Biochemist: The starting design is an antibody Fv against a PemK/MazF family toxin from a type II toxin-antitoxin system of Alphaproteobacteria.

Target: MPTFKAGDIVRVPFPYTDRNTRQHRPALVVSDGAIGDNGDLLWVLMITSAENKRWAGDVSIPLHEEAGLPVASVIRPVKVATIEVLHADRLGQVTPAILENVRREIRTVLKK

Starting design: VH: QITLKESGPTLVKPTQTLTLTCSFSGFSLSTIGLGVGWIRQPPGKALEWLALILRKNSLIHTTSLKTRLTISKDTSKNQVVLTMTNMDPVDTATYYCARAVRDEEKDDITLDIWGQGTTVTVSS VL: ELVLTQPPSVSAAPGQKVTISCSGSSSKDFFDPVSWYQQLPGTAPKLLIYDDSKRASGIPDRFSGSKSGTSATLGITGLQTGDEADYYCGTGRLLTGYGVFGGGTELTVL

How does it sit?

Structural biologist: All structures and binding effects here are computed, and would need confirming by experiment. HC and LC mark the antibody's heavy and light chains, each numbered sequentially; unmarked residues are the target's. The HC loops gather around Glu51 and Asn52, with CDR-H3 also reaching Gln23 and Arg25. The LC loops lie along the Arg22 to Pro26 strand and extend to Thr48, Ser49 and Val71.

Biochemist: With that as the baseline, how does phenylalanine in place of LC Thr96 compare?

Structural biologist: It far outperforms the start in predicted affinity and becomes the baseline. The threonine, in CDR-L3, only grazes Arg11, Pro26 and Pro70. Phenylalanine rests against Arg11, His24, Arg25 and Pro26, so its broad ring probably covers surface that threonine cannot reach.

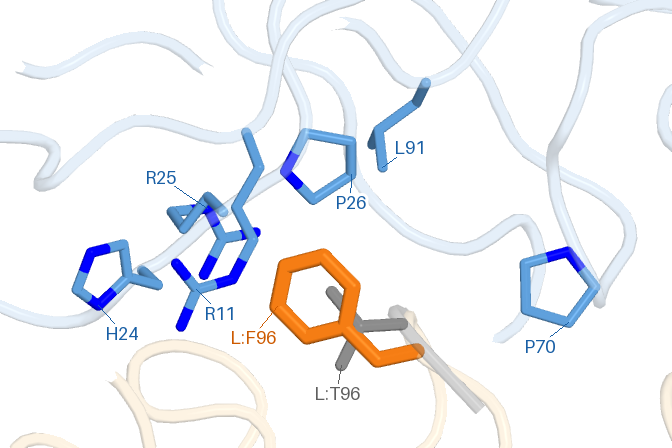
Phenylalanine (orange) replaces LC Thr96 (gray), with target residues including Arg11, His24, Arg25 and Pro26 in blue. The close-ups each come from a single predicted structure, whose polar contacts are dashed; the text goes by what most predictions agree on, which may be fewer bonds.

Biochemist: If we put aspartate in place of LC Gly97, do we lose affinity?

Structural biologist: Yes, predicted affinity falls, so glycine stays. It brushes Pro70, whereas aspartate finds no lasting partner. CDR-H3 gains contacts, but LC Arg93 loses its hydrogen bond to the His24 backbone. Glycine's flexibility may help CDR-L3 fit.

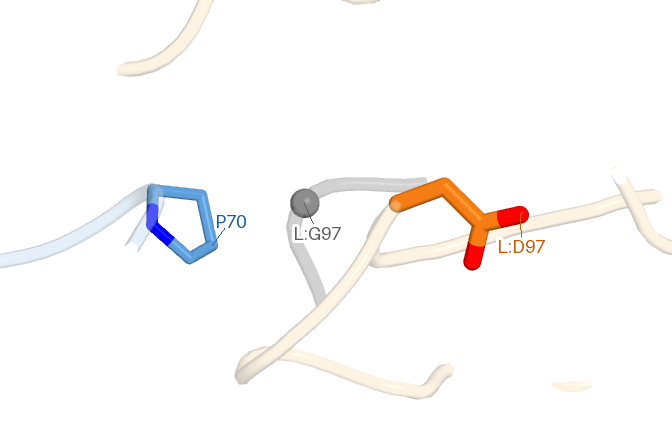
Aspartate replaces LC Gly97, shown with target Pro70.

Biochemist: Aspartate in place of HC Asn57: tighter, looser or the same?

Structural biologist: About the same, as modelled, and we keep asparagine. From CDR-H2 it hydrogen-bonds to Glu51 and the Ala72 backbone. Aspartate retains the contact with Val71 but loses those bonds and brings a negative charge near Glu51. The contacts don't explain why that is tolerated.

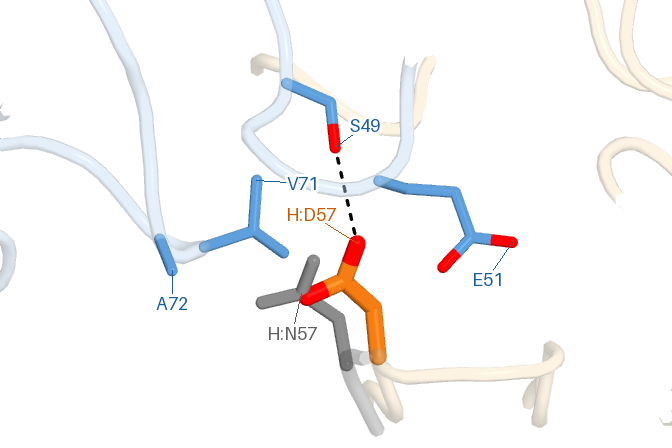
Aspartate replaces HC Asn57, shown with target Glu51, Val71 and Ala72.

Biochemist: How does tyrosine in place of LC Arg93 affect the favourability of binding?

Structural biologist: It is computed to go down, so arginine remains. Both hydrogen-bond from CDR-L3 to the His24 backbone, and tyrosine adds packing against His24 and Arg25. The cost may lie in CDR-H3: although HC Asp107 gains bonds, HC Lys106 approaches the similarly charged Arg19, and HC Glu104 loses packing against Asn52.

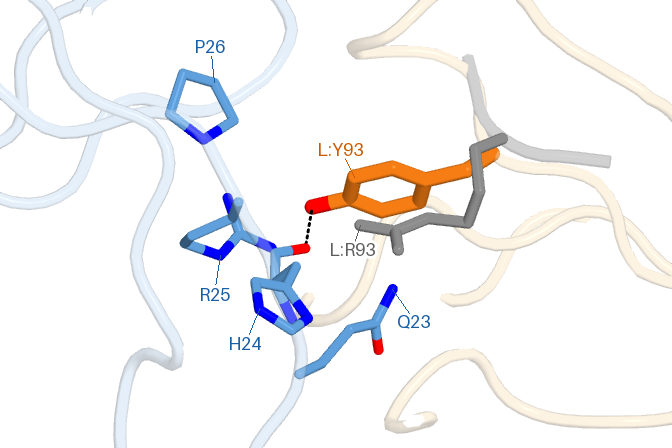
Tyrosine replaces LC Arg93, shown with target Gln23, His24 and Arg25.

Biochemist: Is glycine in place of LC Phe96 a favourable mutation?

Structural biologist: No, it is predicted to be unfavourable. The ring's contacts with Arg11 and His24 through Pro26 vanish, leaving a glancing touch on Pro70. That supports a need for bulk here, and phenylalanine stays.

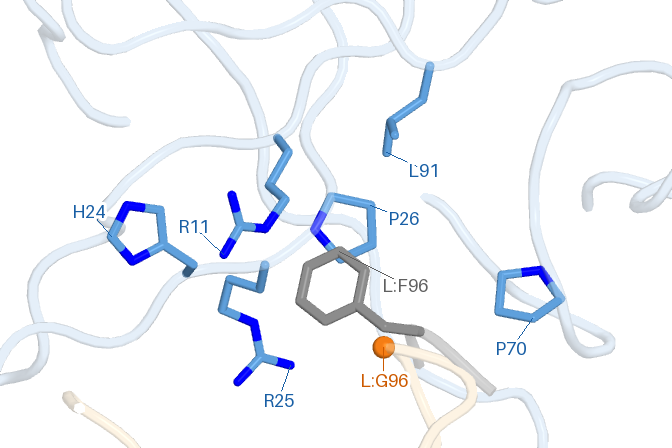
Glycine replaces LC Phe96, shown with target Arg11, His24, Pro26 and Pro70.

Biochemist: How does the candidate with valine in place of LC Leu95 compare with the baseline?

Structural biologist: It matches it closely in predicted affinity and isn't adopted. This CDR-L3 leucine lies against Pro26, Thr48 and Ser49. The shorter valine gives up Ser49 but keeps the others, which apparently suffices.

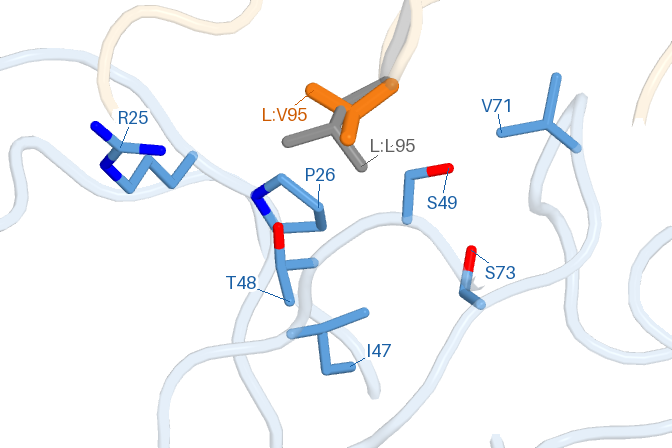
Valine replaces LC Leu95, shown with target Pro26, Thr48 and Ser49.

Biochemist: Do we lose affinity with leucine in place of HC Arg102?

Structural biologist: No, we are predicted to gain it, and this candidate becomes the baseline. Arginine's hydrogen bond to Asn52 gives way to leucine packing against Glu51. Further along CDR-H3, HC Asp107 gains a salt bridge to Arg25, and the HC Lys106 backbone bonds to the same residue. A smaller, neutral side chain may let the loop settle better.

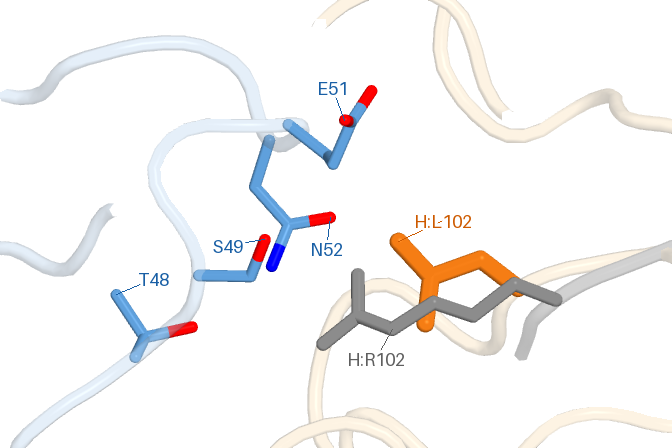
Leucine replaces HC Arg102, shown with target Glu51 and Asn52.

Biochemist: What is the verdict on glutamine in place of LC Phe31?

Structural biologist: Much the same predicted binding, so the baseline stands. In CDR-L1, phenylalanine contacts Pro13, Arg22, Gln23 and His24, with a backbone hydrogen bond to His24. Glutamine sheds that packing, but its own hydrogen bond to His24 may compensate.

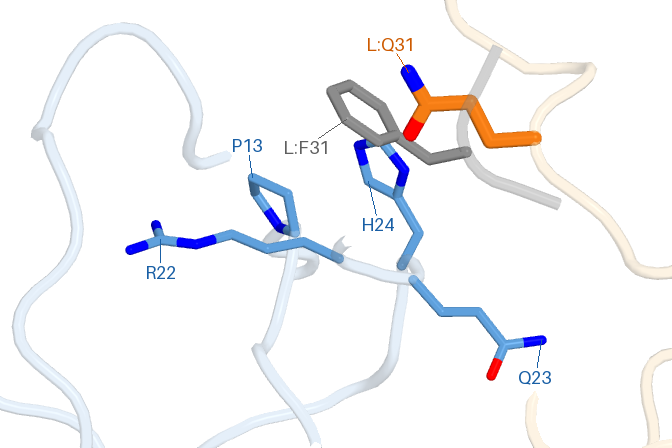
Glutamine replaces LC Phe31, shown with target Pro13, Arg22, Gln23 and His24.

Biochemist: What does tyrosine in place of LC Asp51 do to the energetics of binding?

Structural biologist: They are essentially unaffected in the prediction, and aspartate stays. It only skims Arg19, and tyrosine makes no persistent contact, so this CDR-L2 position seems peripheral.

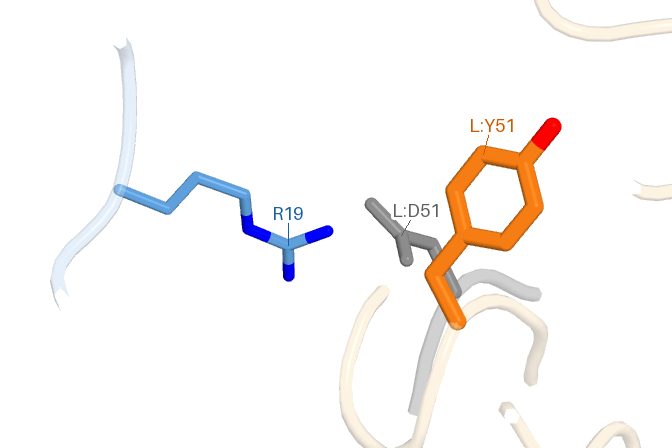
Tyrosine replaces LC Asp51, shown with target Arg19.

Biochemist: Is leucine in place of HC Asp107 favourable?

Structural biologist: No, it is predicted to be strongly unfavourable and is dropped. This CDR-H3 aspartate forms a salt bridge with Arg25 and hydrogen bonds with Thr48, Asn52 and the Ser49 backbone. Leucine merely leans on Ser49. Its hydrocarbon side chain cannot supply that polar network, which probably explains the loss.

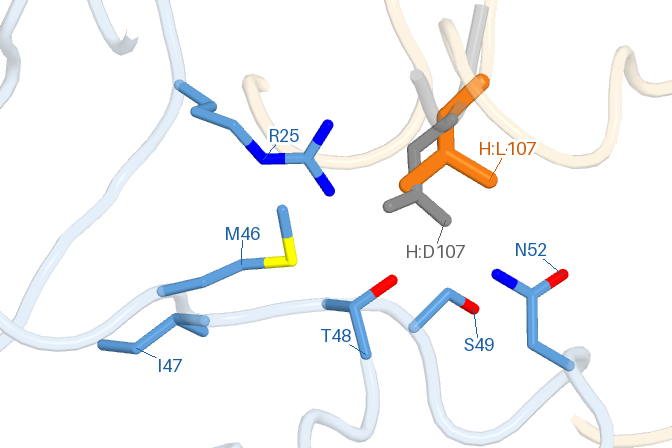
Leucine replaces HC Asp107, shown with target Arg25, Thr48, Ser49 and Asn52.

Biochemist: How does aspartate in place of LC Phe31 compare with the baseline?

Structural biologist: It comes out ahead in predicted affinity and is carried forward. Aspartate gives up Pro13 and Arg22, stays against Gln23 and His24, and hydrogen-bonds to both the side chain and backbone of His24. LC Arg93 also gains a bond to Gln23. Since glutamine only broke even, the advantage may come from these bonds or from negative charge beside an arginine-rich strand.

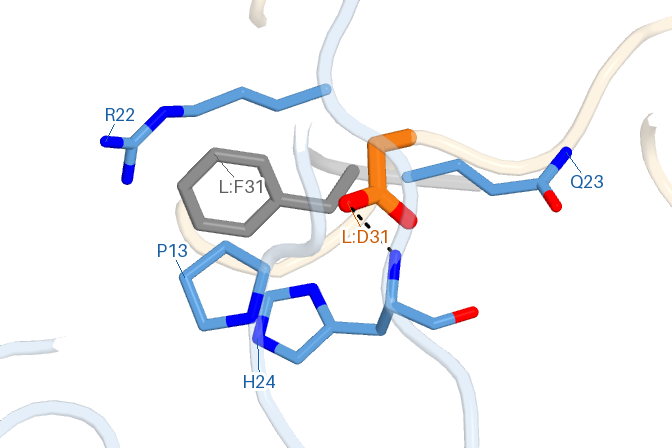
Aspartate replaces LC Phe31, shown with target Pro13, Arg22, Gln23 and His24.

Biochemist: Does tryptophan in place of LC Leu95 cost affinity?

Structural biologist: Yes, modelled affinity drops, so leucine remains. Tryptophan keeps Pro26, Thr48 and Ser49 and adds Pro70 and Val71. However, HC Asp107 loses its packing against Thr48 and its bond to the Ser49 backbone. With valine tolerated, I infer that the large ring crowds that neighbouring network.

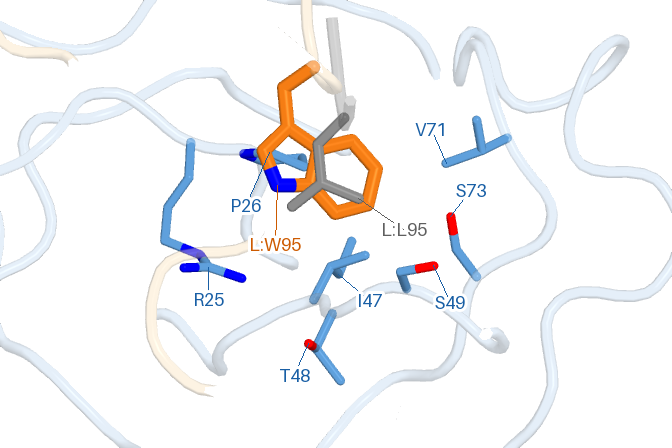
Tryptophan replaces LC Leu95, shown with target Pro26, Thr48, Ser49 and Val71.

Biochemist: With LC Asp31 now present, is leucine in place of HC Asp107 tighter, looser or the same?

Structural biologist: Far looser, by prediction, so aspartate stays again. Its salt bridge and hydrogen bonds disappear, and leucine hardly reaches Arg25, Thr48, Ser49 or Asn52. A new salt bridge between LC Asp29 and Arg11 evidently cannot compensate.

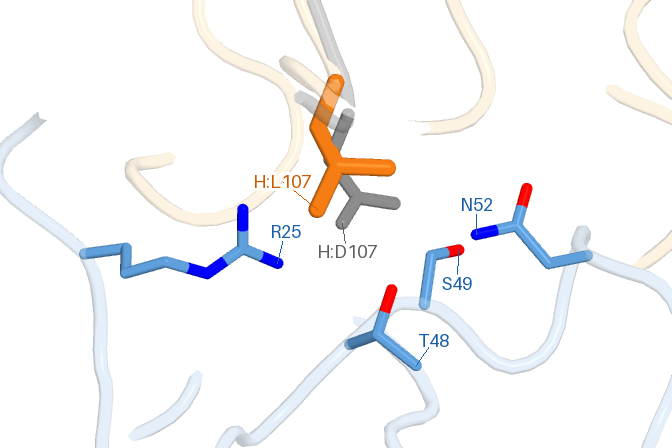
Leucine replaces HC Asp107, shown with target Arg25, Thr48, Ser49 and Asn52.

Biochemist: How is the favourability of binding affected by methionine in place of HC Leu34?

Structural biologist: It is computed to be about unchanged, and we keep leucine. Neither hydrophobic side chain consistently meets the target from this CDR-H1 position. LC Arg93 loses its bond to Gln23, with little apparent effect.

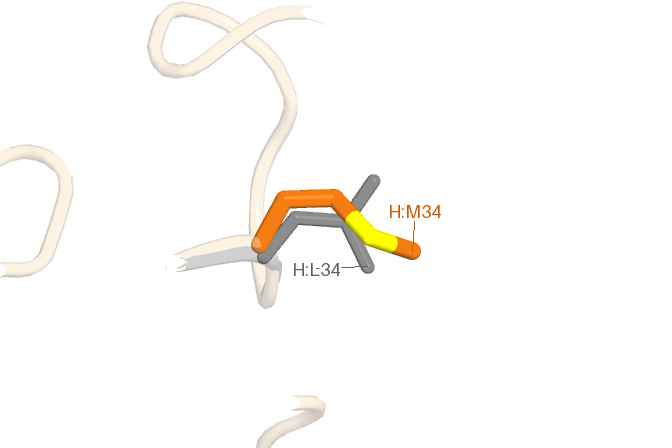
Methionine replaces HC Leu34, with no target residue near enough to draw.

Biochemist: Would lysine in place of HC Leu54 favour binding?

Structural biologist: No, the prediction is highly unfavourable, and the baseline stands. This CDR-H2 leucine sits against Glu51. Lysine might seem a natural partner for glutamate, but the candidate cannot be placed reliably on the target, so its contacts are unknown. The cost of burying a charge is one possible cause.

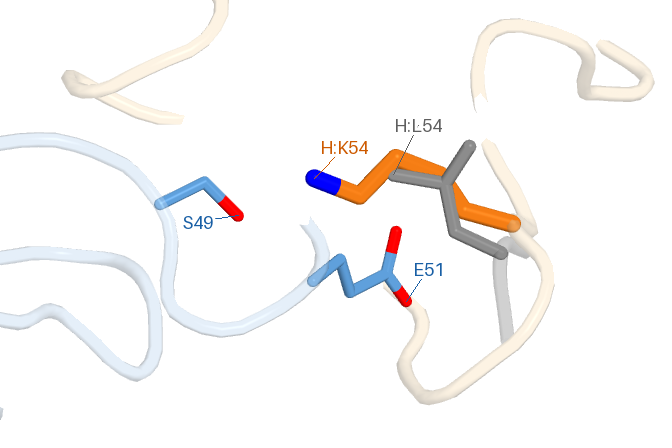
Lysine replaces HC Leu54, shown with target Ser49 and Glu51.

Biochemist: How does aspartate in place of HC Glu105 compare?

Structural biologist: It is level with the baseline in expected affinity and isn't adopted. The shorter CDR-H3 side chain loses contact with Tyr16, but the charge and the backbone hydrogen bond to Arg25 remain, which may be enough.

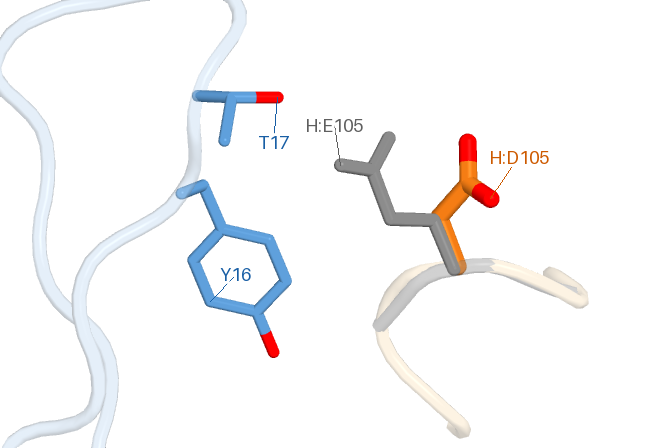
Aspartate replaces HC Glu105, shown with target Tyr16 and Thr17.

Biochemist: Which design is best overall?

Structural biologist: The one combining LC Phe96, HC Leu102 and LC Asp31. Its predicted binding is far better than the start's, and its interface is modelled with confidence.

Final design: VH: QITLKESGPTLVKPTQTLTLTCSFSGFSLSTIGLGVGWIRQPPGKALEWLALILRKNSLIHTTSLKTRLTISKDTSKNQVVLTMTNMDPVDTATYYCARAVLDEEKDDITLDIWGQGTTVTVSS VL: ELVLTQPPSVSAAPGQKVTISCSGSSSKDFDDPVSWYQQLPGTAPKLLIYDDSKRASGIPDRFSGSKSGTSATLGITGLQTGDEADYYCGTGRLLFGYGVFGGGTELTVL

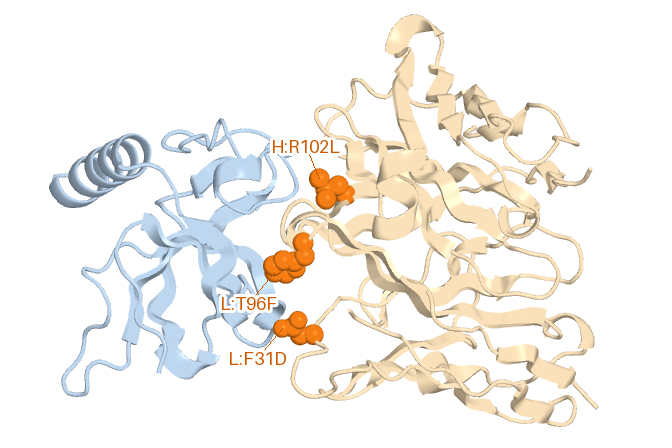
The whole final complex, with the target pale blue, the binder pale orange and side chains that differ from the start as orange spheres.

Biochemist: What does this target want from a binder?

Structural biologist: The predictions favour an aromatic ring at LC 96 against Arg11 and His24 through Pro26, and an aspartate at HC 107 linking Arg25 with Thr48, Ser49 and Asn52. They also favour leucines at HC 54 and HC 102 against Glu51, aspartate at LC 31 bonding to His24, and a modest aliphatic side chain at LC 95.

They argue against lysine at HC 54 or arginine at HC 102, despite the nearby glutamate, and against tyrosine for LC Arg93 or aspartate for LC Gly97. They also favour protecting the polar network of HC Asp107, avoiding both a hydrophobic replacement there and a bulky neighbour at LC 95.